Reworking a nanobody against a bacterial N-acetyltransferase, swap by swap

The target was the [ribosomal protein bS18]-alanine N-acetyltransferase from the Parcubacteria group, an enzyme that acetylates the N-terminal alanine of a ribosomal protein.

Target sequence: MKSKLIIRKFSASDMERIVEIEKASFPQGAYSKTRLKNLSKKHPNDFLIAQLADEIVGYVIAYHKAGKIDFDSLAVDKKYRKLGIGKKLVEFVLNRFRKKGLKKASLEVRSSNKKAIAFFQNLGFKTTKVIKHYYRDGEDAYLMEKI

The binder was a nanobody, a single antibody domain that reaches its target mainly through three loops, CDR1, CDR2 and CDR3. Residues in both chains are numbered sequentially along the sequences shown, not by an antibody scheme.

Starting nanobody: QVQLQESGGGLVQAGGSLTLSCAVSGLTDDVWGNGWFRQAPGKEREFVAAIDNYFGRTYYTDSVKGRFTISRDNAKNTVFLQMNSLKPEDTAVYYCAAADVFIVDEPVPPEDYNYWGQGTQVTVSS

A model of the two together, with the target as the first chain:
Amino acid sequence: MKSKLIIRKFSASDMERIVEIEKASFPQGAYSKTRLKNLSKKHPNDFLIAQLADEIVGYVIAYHKAGKIDFDSLAVDKKYRKLGIGKKLVEFVLNRFRKKGLKKASLEVRSSNKKAIAFFQNLGFKTTKVIKHYYRDGEDAYLMEKI
Amino acid sequence: QVQLQESGGGLVQAGGSLTLSCAVSGLTDDVWGNGWFRQAPGKEREFVAAIDNYFGRTYYTDSVKGRFTISRDNAKNTVFLQMNSLKPEDTAVYYCAAADVFIVDEPVPPEDYNYWGQGTQVTVSS
């Protein structure tokens, strides 16, 4: 049976599942439940859920900041990777903001995260800056941007 | 909240044309797709057409394909239904609807439309 991929806004009942995906996706530096809650309150229209049938399988937090779409967090449950869910989330966000006249996008990614870097490169992002010691453990971030 | 107001209904001869408009107001960032539905007397409400607001994909029920066109003016937050080659069986109250979900590559099912207008009457005389 083929499940349809639904994109919708975050609701409070999603939090437990989102924390689970966040912790599994970012073993170093996962956002706390409190941080995620604050983001959902500050950006209620920009915390988006990917859902297959009754199961939450991914999310993206991306909002307008300083003239750009700031991709703050993006994660897909490991069981559902390679289905293009991350790509669909990014494309939806980019299209949504383009309709509002905003084309530039940016994100930070760990310099060691080769899979994430390749993923965003395939979506037209380019590394434009190295931010030294950006993460608490001292790792550099790549700033990746799309015009 | 999202508010929807239809206009443009009326009496028209069979074979004629009519354009319905739907003004979308309120929390318009919550509107990710729009649809038109209709209900003839004594019948259940049926799907007519849908459009998603970000990719512009359109969907139609078979009985209106080639005759009706849904469109949206994002700057004016207005949804249109252009109805051509009207038939008496198109007589119904037409409702504008909005959804705050997106389904990849498929139309939003009727049960997921969360916002509804009050309807506008379309009467097609023979």

The site had two parts. One was the stretch from Lys4 to Lys9, a loop running into a strand, with Asn45 and Leu48 close by. The other was a helical surface containing Lys88, Glu91, Phe92, Asn95, Arg96 and Lys99. Greasy residues (Leu5, Ile6, Ile7, Phe92) therefore lay among many positive charges, a mixture that can suit aromatic and acidic side chains alike.

In the starting model, Trp32 in CDR1 lay across target Ile7, Arg8, Lys9, Leu48 and Phe92, while its neighbors Asp29 and Asp30 formed salt bridges with target Lys100 and Lys9. From CDR2, Tyr54 and Phe55 covered the helix around Phe92. In CDR3, Phe102 and Val104 made backbone-to-backbone hydrogen bonds with target Ile7 and Leu5, Ile103 rested on Lys4 and Ile6, and Glu106 formed a salt bridge with Lys4. The structures and the effects on binding described here all came from calculation; none was tested in a laboratory.

Each variant below was built on the baseline, meaning the best design up to that point, and was compared with it.

The first variant combined two neighboring CDR3 swaps, Phe102Tyr and Ile103Val. Predicted affinity increased, and this variant became the new baseline. Tyr102 kept everything Phe102 had: the backbone hydrogen bond with target Ile7 and the contact with Ile7 and Phe92. Val103, smaller than isoleucine, stayed against Lys4 but no longer reached Ile6. The listed contacts did not account for the gain. One possibility is that tyrosine's hydroxyl suited this partly polar surface, but the two swaps were not separated.

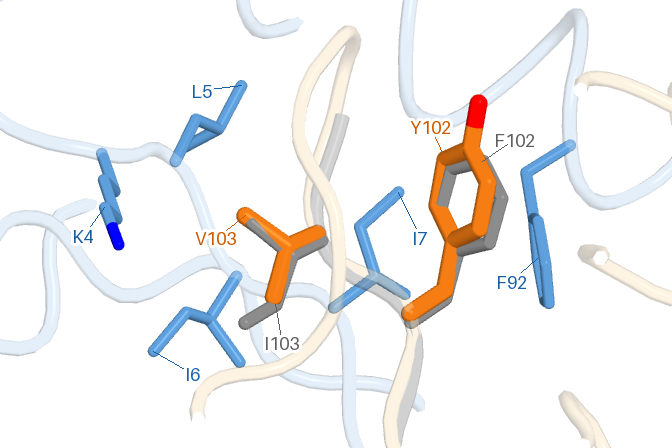
Close-up of Phe102Tyr and Ile103Val, with the old side chains in gray, the new ones in orange, and target residues Lys4, Leu5, Ile6, Ile7 and Phe92 in blue. In every panel, a dashed line is a polar contact in that particular model; the text follows the consensus of the predictions, so the two can differ.

The next variant paired Asp30Val in CDR1 with Tyr102Gln in CDR3. It was predicted to impair binding, so the baseline stayed as it was. Asp30 had held a salt bridge with target Lys9, whereas Val30 made only slight contact with Lys9 and Asn45. Gln102 kept the backbone hydrogen bond with Ile7 and still touched Phe92, but its side chain lost Ile7. Elsewhere Asp29 gained a salt bridge with Arg96, and Val104 gained contact with Ile7. The likeliest reason for the loss is that an uncharged valine could not answer the positive charge of Lys9, though the glutamine may have contributed.

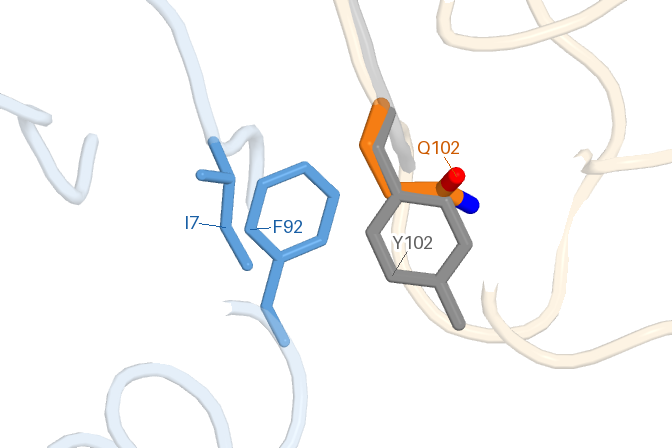
Close-up of Tyr102Gln beside target residues Ile7 and Phe92.

Two more CDR3 positions changed together in the following variant, through Val101Asp and Glu106Trp. The modelled interaction became far weaker, and the baseline was retained. In the baseline, Val101 touched target Arg8, and Glu106 both touched Lys4 and paired with its charge. The variant's own placement on the target was too uncertain for its new contacts to be read. Removing the acid that faced Lys4 is a plausible cost, but the model could not show which swap did the harm.

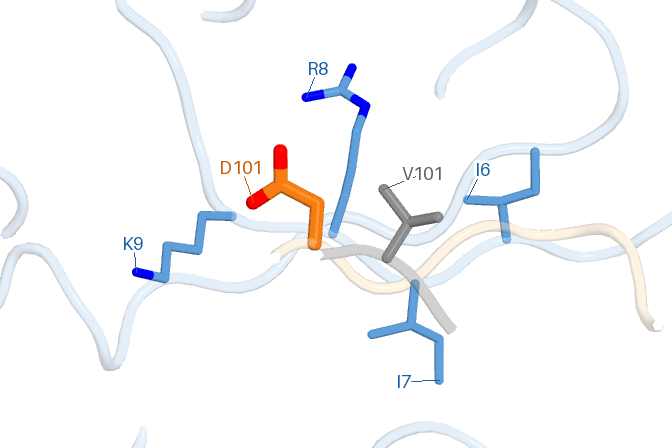
Close-up of Val101Asp, with the variant laid onto the earlier design's pose, near target residues Ile6, Ile7, Arg8 and Lys9.

A triple variant came next: Asp29Glu, Tyr102Phe and Val104Met. Predicted affinity decreased sharply, and the baseline did not change. Yet Glu29 formed a salt bridge with target Lys100, which Asp29 had only grazed in the baseline. Phe102 and Met104 kept the backbone hydrogen bonds and side-chain contacts of the residues they replaced, and the one listed loss was Tyr54's contact with Lys99. These contacts did not explain so large a drop. They did show that an added salt bridge need not bring a better predicted result.

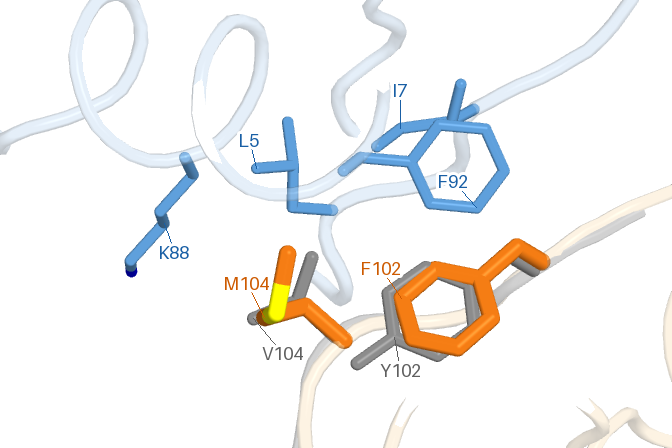
Close-up of Tyr102Phe and Val104Met with target residues Leu5, Ile7, Lys88 and Phe92.

Tryptophan was then placed at two positions at once, through Tyr54Trp and Tyr102Trp. This was predicted to impair binding severely, so the baseline held. Trp54 still lay on target Phe92, Arg96 and Lys99, and its backbone made hydrogen bonds to Asn95 and Lys99, although its side chain no longer packed against Asn95. Trp102 preserved all of Tyr102's listed contacts, and Val101 gained Ile6. The contacts again left the result largely unexplained. Tryptophan's extra bulk may have fitted poorly at one or both positions.

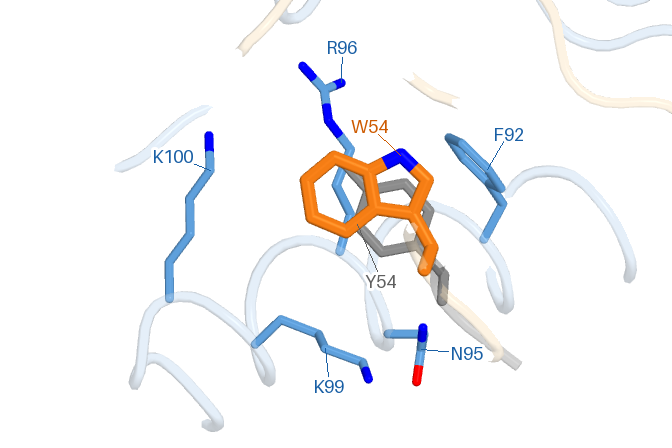
Close-up of Tyr54Trp with target residues Phe92, Asn95, Arg96, Lys99 and Lys100.

The same two positions changed again with Tyr54Ile and Tyr102Lys. The modelled interaction got weaker, and the baseline remained in place. Ile54 stayed against target Phe92, Asn95 and Arg96 but lost Lys99. Lys102 kept the backbone hydrogen bond with Ile7 and the contact with Phe92, while its side chain gave up Ile7, which Val104 now touched instead. Both swaps removed an aromatic ring, and lysine also added positive charge to an already basic site; either could have contributed.

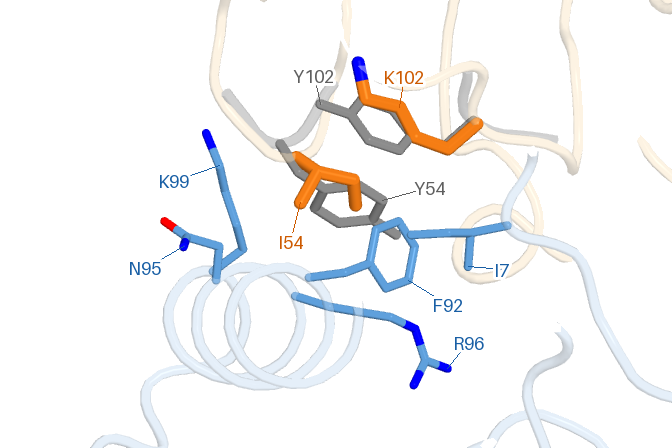
Close-up of Tyr54Ile and Tyr102Lys with target residues Ile7, Phe92, Asn95, Arg96 and Lys99.

Another variant brought in two acidic residues, Tyr54Glu in CDR2 and Asp112Glu in the last part of CDR3. Predicted affinity increased, and the variant became the new baseline. Glu54 no longer packed against target Asn95 and Lys99 as Tyr54 had, but its side chain made hydrogen bonds to Asn95 and to the backbone of Arg96, and its own backbone also bonded to Asn95. Nearby, Trp32 extended onto Arg96, and the backbone of Asn53 made a hydrogen bond to Lys99. Residue 112 had no steady target contact before and only brushed Ile6 afterward. An acid plausibly suited this basic, polar stretch of helix, although the two swaps arrived together.

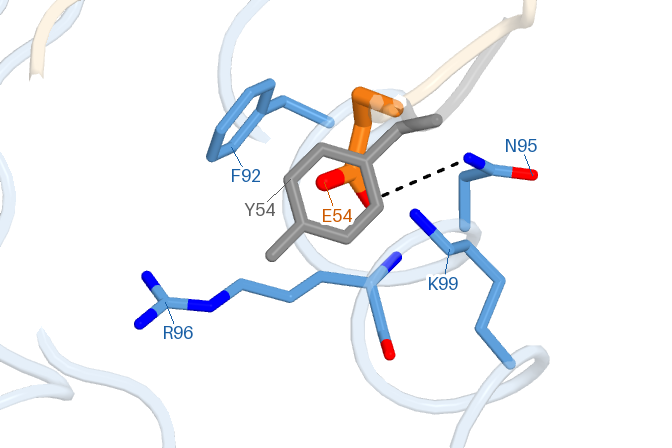
Close-up of Tyr54Glu with target residues Phe92, Asn95, Arg96 and Lys99.

From that baseline, the next variant carried Glu54Tyr, which restored the original residue, together with Tyr102Phe. It was predicted to impair binding, and the baseline was kept. Tyr54 regained its broad contact with target Phe92, Asn95, Arg96 and Lys99, but the hydrogen bonds made by Glu54 disappeared, as did Trp32's contact with Arg96 and Asn53's bond to Lys99. Phe102 matched Tyr102 contact for contact. The lost polar interactions offer a reasonable explanation, with a possible share from the missing hydroxyl at position 102.

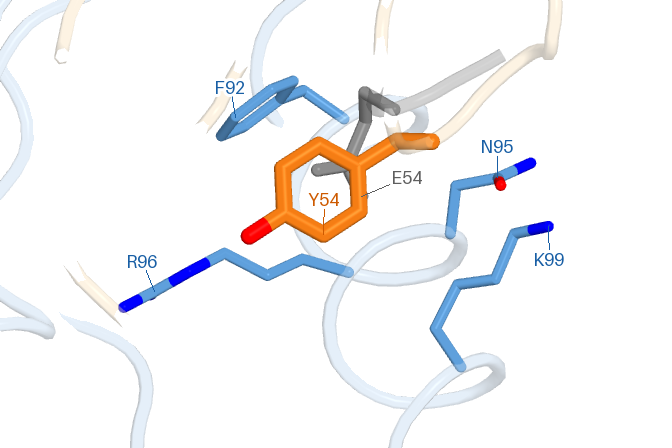
Close-up of Glu54Tyr with target residues Phe92, Asn95, Arg96 and Lys99.

CDR1 and CDR3 were then altered together by Asp30Thr and Tyr102Asn. Predicted affinity fell by a large margin, leaving the baseline unchanged. Thr30 touched target Asn45 in place of the salt bridge that Asp30 had formed with Lys9. Asn102 held on to the backbone hydrogen bond with Ile7 and to Phe92, but its short side chain no longer packed against Ile7. The loss of a charge pair and of an aromatic ring together fit the result, without showing which mattered more.

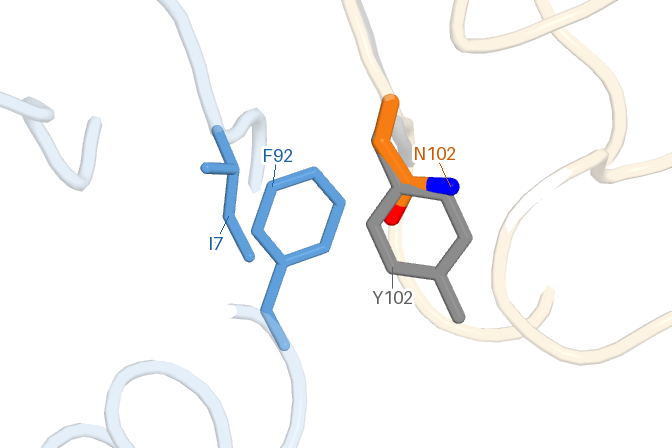
Close-up of Tyr102Asn beside target residues Ile7 and Phe92.

Next came Tyr102Phe with Val103Tyr. The modelled interaction was much weaker, and the baseline stood. Phe102 once more reproduced Tyr102's contacts. Tyr103 moved from target Lys4 to Ile6, while Val101 lost Arg8 and Pro109 lost Lys4. The far larger side chain at position 103 may have disturbed its neighbors in the loop, though Tyr102Phe was also present.

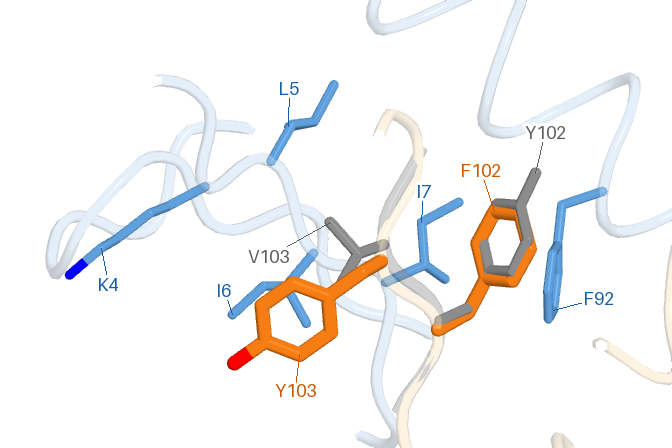
Close-up of Tyr102Phe and Val103Tyr with target residues Lys4, Leu5, Ile6, Ile7 and Phe92.

The following variant joined Phe55Asp in CDR2 to Asp105Lys in CDR3. Binding was predicted to be greatly impaired, so the baseline carried on. Phe55 had rested on target Phe92 and Asn95, and Asp105 had formed a salt bridge with Lys88. The model did not settle on a reliable arrangement for the variant, so its new contacts remained unknown. On charge alone, a lysine facing Lys88 would be expected to repel it, and aspartate could not replace phenylalanine's greasy surface.

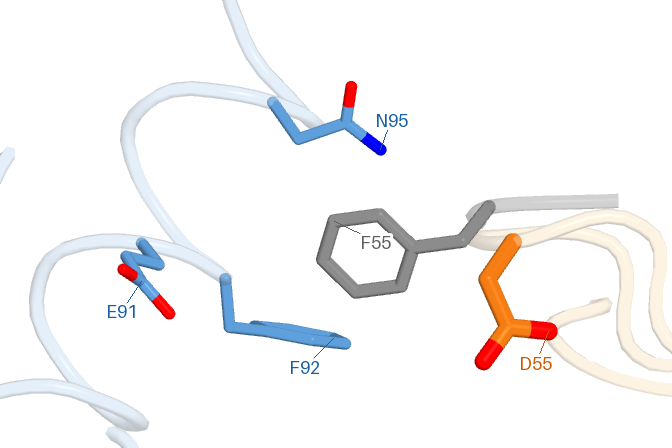
Close-up of Phe55Asp with target residues Glu91, Phe92 and Asn95.

Three swaps made up the variant after that: Asn53Thr, Glu54Asp and Asp105Asn. Predicted affinity decreased, and the baseline was not replaced. Thr53 kept the backbone hydrogen bond to target Lys99. Asp54 kept Phe92 and made backbone hydrogen bonds to Asn95 and Lys99, but lost the side-chain hydrogen bonds and the contact with Arg96. Asn105 only grazed Lys88, where Asp105 had formed a salt bridge. Aspartate's shorter reach and asparagine's lack of charge both fit the decline.

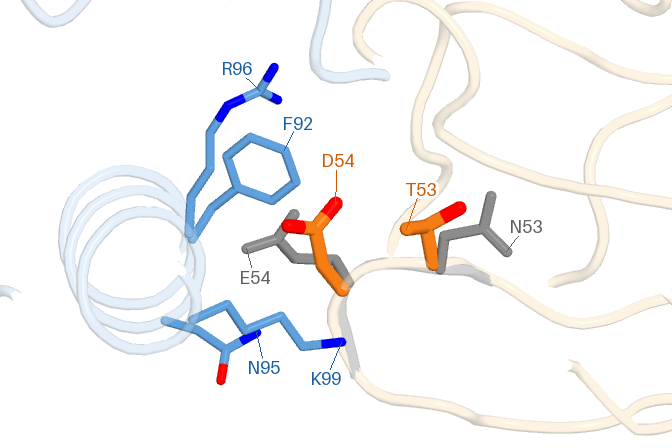
Close-up of Asn53Thr and Glu54Asp with target residues Phe92, Asn95, Arg96 and Lys99.

Another triple variant combined Glu54Thr, Val104Trp and Glu106Tyr. It was predicted to improve binding and became the new baseline. Thr54 packed against target Phe92, Asn95 and Arg96 without Glu54's hydrogen bonds. Trp104 kept the backbone hydrogen bond with Leu5 and the contacts with Leu5, Ile7 and Lys88. Tyr106 stayed on Lys4 but gave up the salt bridge. Also lost were Asn53's bond to Lys99, Asp105's salt bridge with Lys88 and Pro109's contact with Lys4. The gain thus came despite fewer polar links; larger aromatic surfaces at 104 and 106 may have more than compensated, but no single swap could be credited.

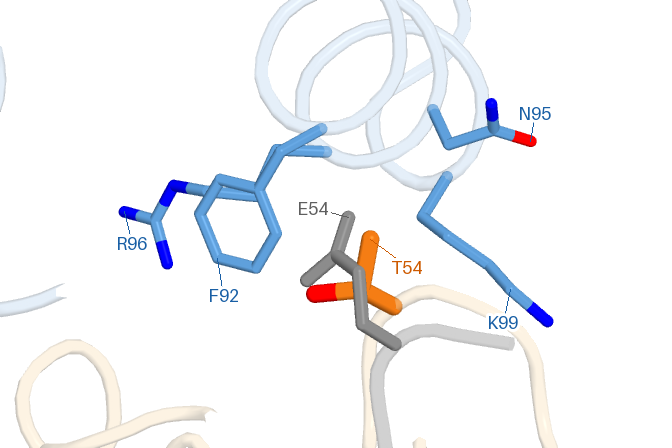
Close-up of Glu54Thr with target residues Phe92, Asn95, Arg96 and Lys99.

Phe55Arg and Tyr106Gln followed. The modelled interaction weakened greatly, and the baseline was unaffected. Arg55 lost target Phe92 and barely met Asn95, where Phe55 had covered both. Gln106 still touched Lys4, and the backbone of Asn53 regained its hydrogen bond to Lys99. Losing the aromatic contact with Phe92 is the most visible explanation, although Tyr106Gln had also removed a ring.

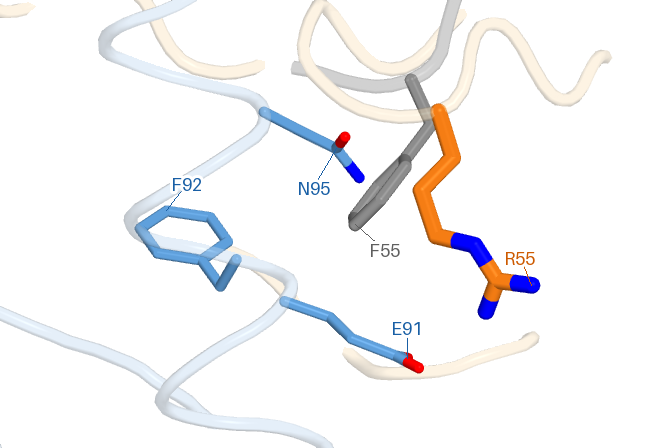
Close-up of Phe55Arg with target residues Glu91, Phe92 and Asn95.

A further variant paired Phe55Tyr with Val101Gly. Predicted affinity dropped steeply, and the baseline persisted. Phe55 had covered target Phe92 and Asn95, and Val101 had touched Arg8. No dependable placement emerged for the variant, so its contacts could not explain the drop. Tyrosine keeps the ring but adds a polar hydroxyl, while glycine removes the side chain altogether; the blame could not be divided between them.

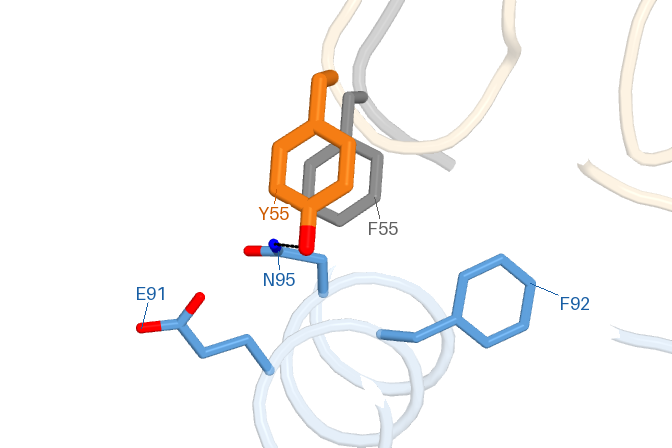
Close-up of Phe55Tyr with target residues Glu91, Phe92 and Asn95.

The last variant changed all three loops, with Trp32Asn, Phe55Gln and Val103Met. It was predicted to impair binding strongly, and the baseline was left as the final design. Trp32 had spanned target Ile7, Arg8, Lys9, Leu48, Phe92 and Arg96, Phe55 had covered Phe92 and Asn95, and Val103 had touched Lys4. The variant's position on the target could not be modelled with confidence. Replacing two large aromatic residues with polar ones plausibly removed much of the greasy contact.

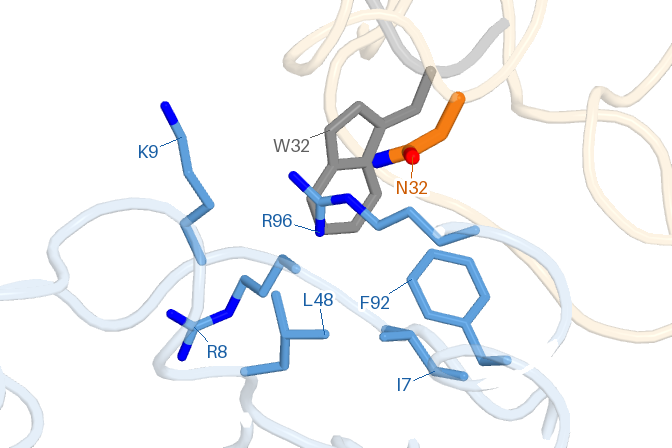
Close-up of Trp32Asn with target residues Ile7, Arg8, Lys9, Leu48, Phe92 and Arg96.

The best design overall was therefore the one carrying Thr54, Tyr102, Val103, Trp104, Tyr106 and Glu112, and its predicted affinity was far higher than that of the starting nanobody.

Final nanobody: QVQLQESGGGLVQAGGSLTLSCAVSGLTDDVWGNGWFRQAPGKEREFVAAIDNTFGRTYYTDSVKGRFTISRDNAKNTVFLQMNSLKPEDTAVYYCAAADVYVWDYPVPPEEYNYWGQGTQVTVSS

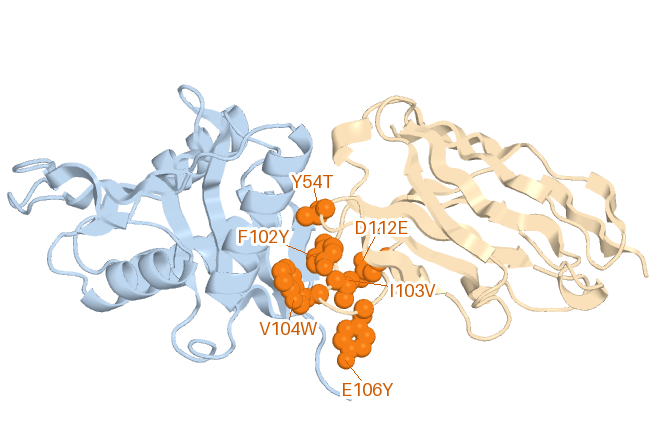
The whole final complex, with the target in pale blue, the binder in pale orange, and the side chains that differ from the start shown as orange spheres.

What did this target want from a binder? No swap was modelled alone, so each lesson is a tendency rather than a proof. The predictions favored a broad aromatic core. Trp32 bridged the target's strand and helix, and Phe55 sat on Phe92; every variant that replaced Phe55, whether with Asp, Arg, Tyr or Gln, fared far worse. At position 102, tyrosine was favored. Phe, Gln, Trp, Lys and Asn all appeared there in weaker variants, even though the backbone hydrogen bond with Ile7 survived each time, so that bond alone was not enough.

Around this core, the predictions favored an acid at position 30 to pair with Lys9, since both variants without it were weaker. Small valines were favored at 101 and 103, near Arg8 and Lys4. Position 104 accepted tryptophan beside Leu5, Ile7 and Lys88, and position 106 accepted tyrosine against Lys4, both within the same improved variant. Position 54, facing Asn95 and Arg96, was more permissive: glutamate and then threonine appeared in improved variants, while Tyr, Trp, Ile and Asp appeared in weaker ones.

The predictions advised against trading the central aromatics for polar or charged residues, adding positive charge opposite the target's lysines and arginines, or placing bulk at 103. They also cautioned against counting contacts alone, because some variants kept nearly all of theirs and still weakened, while the final design improved after giving up several polar links.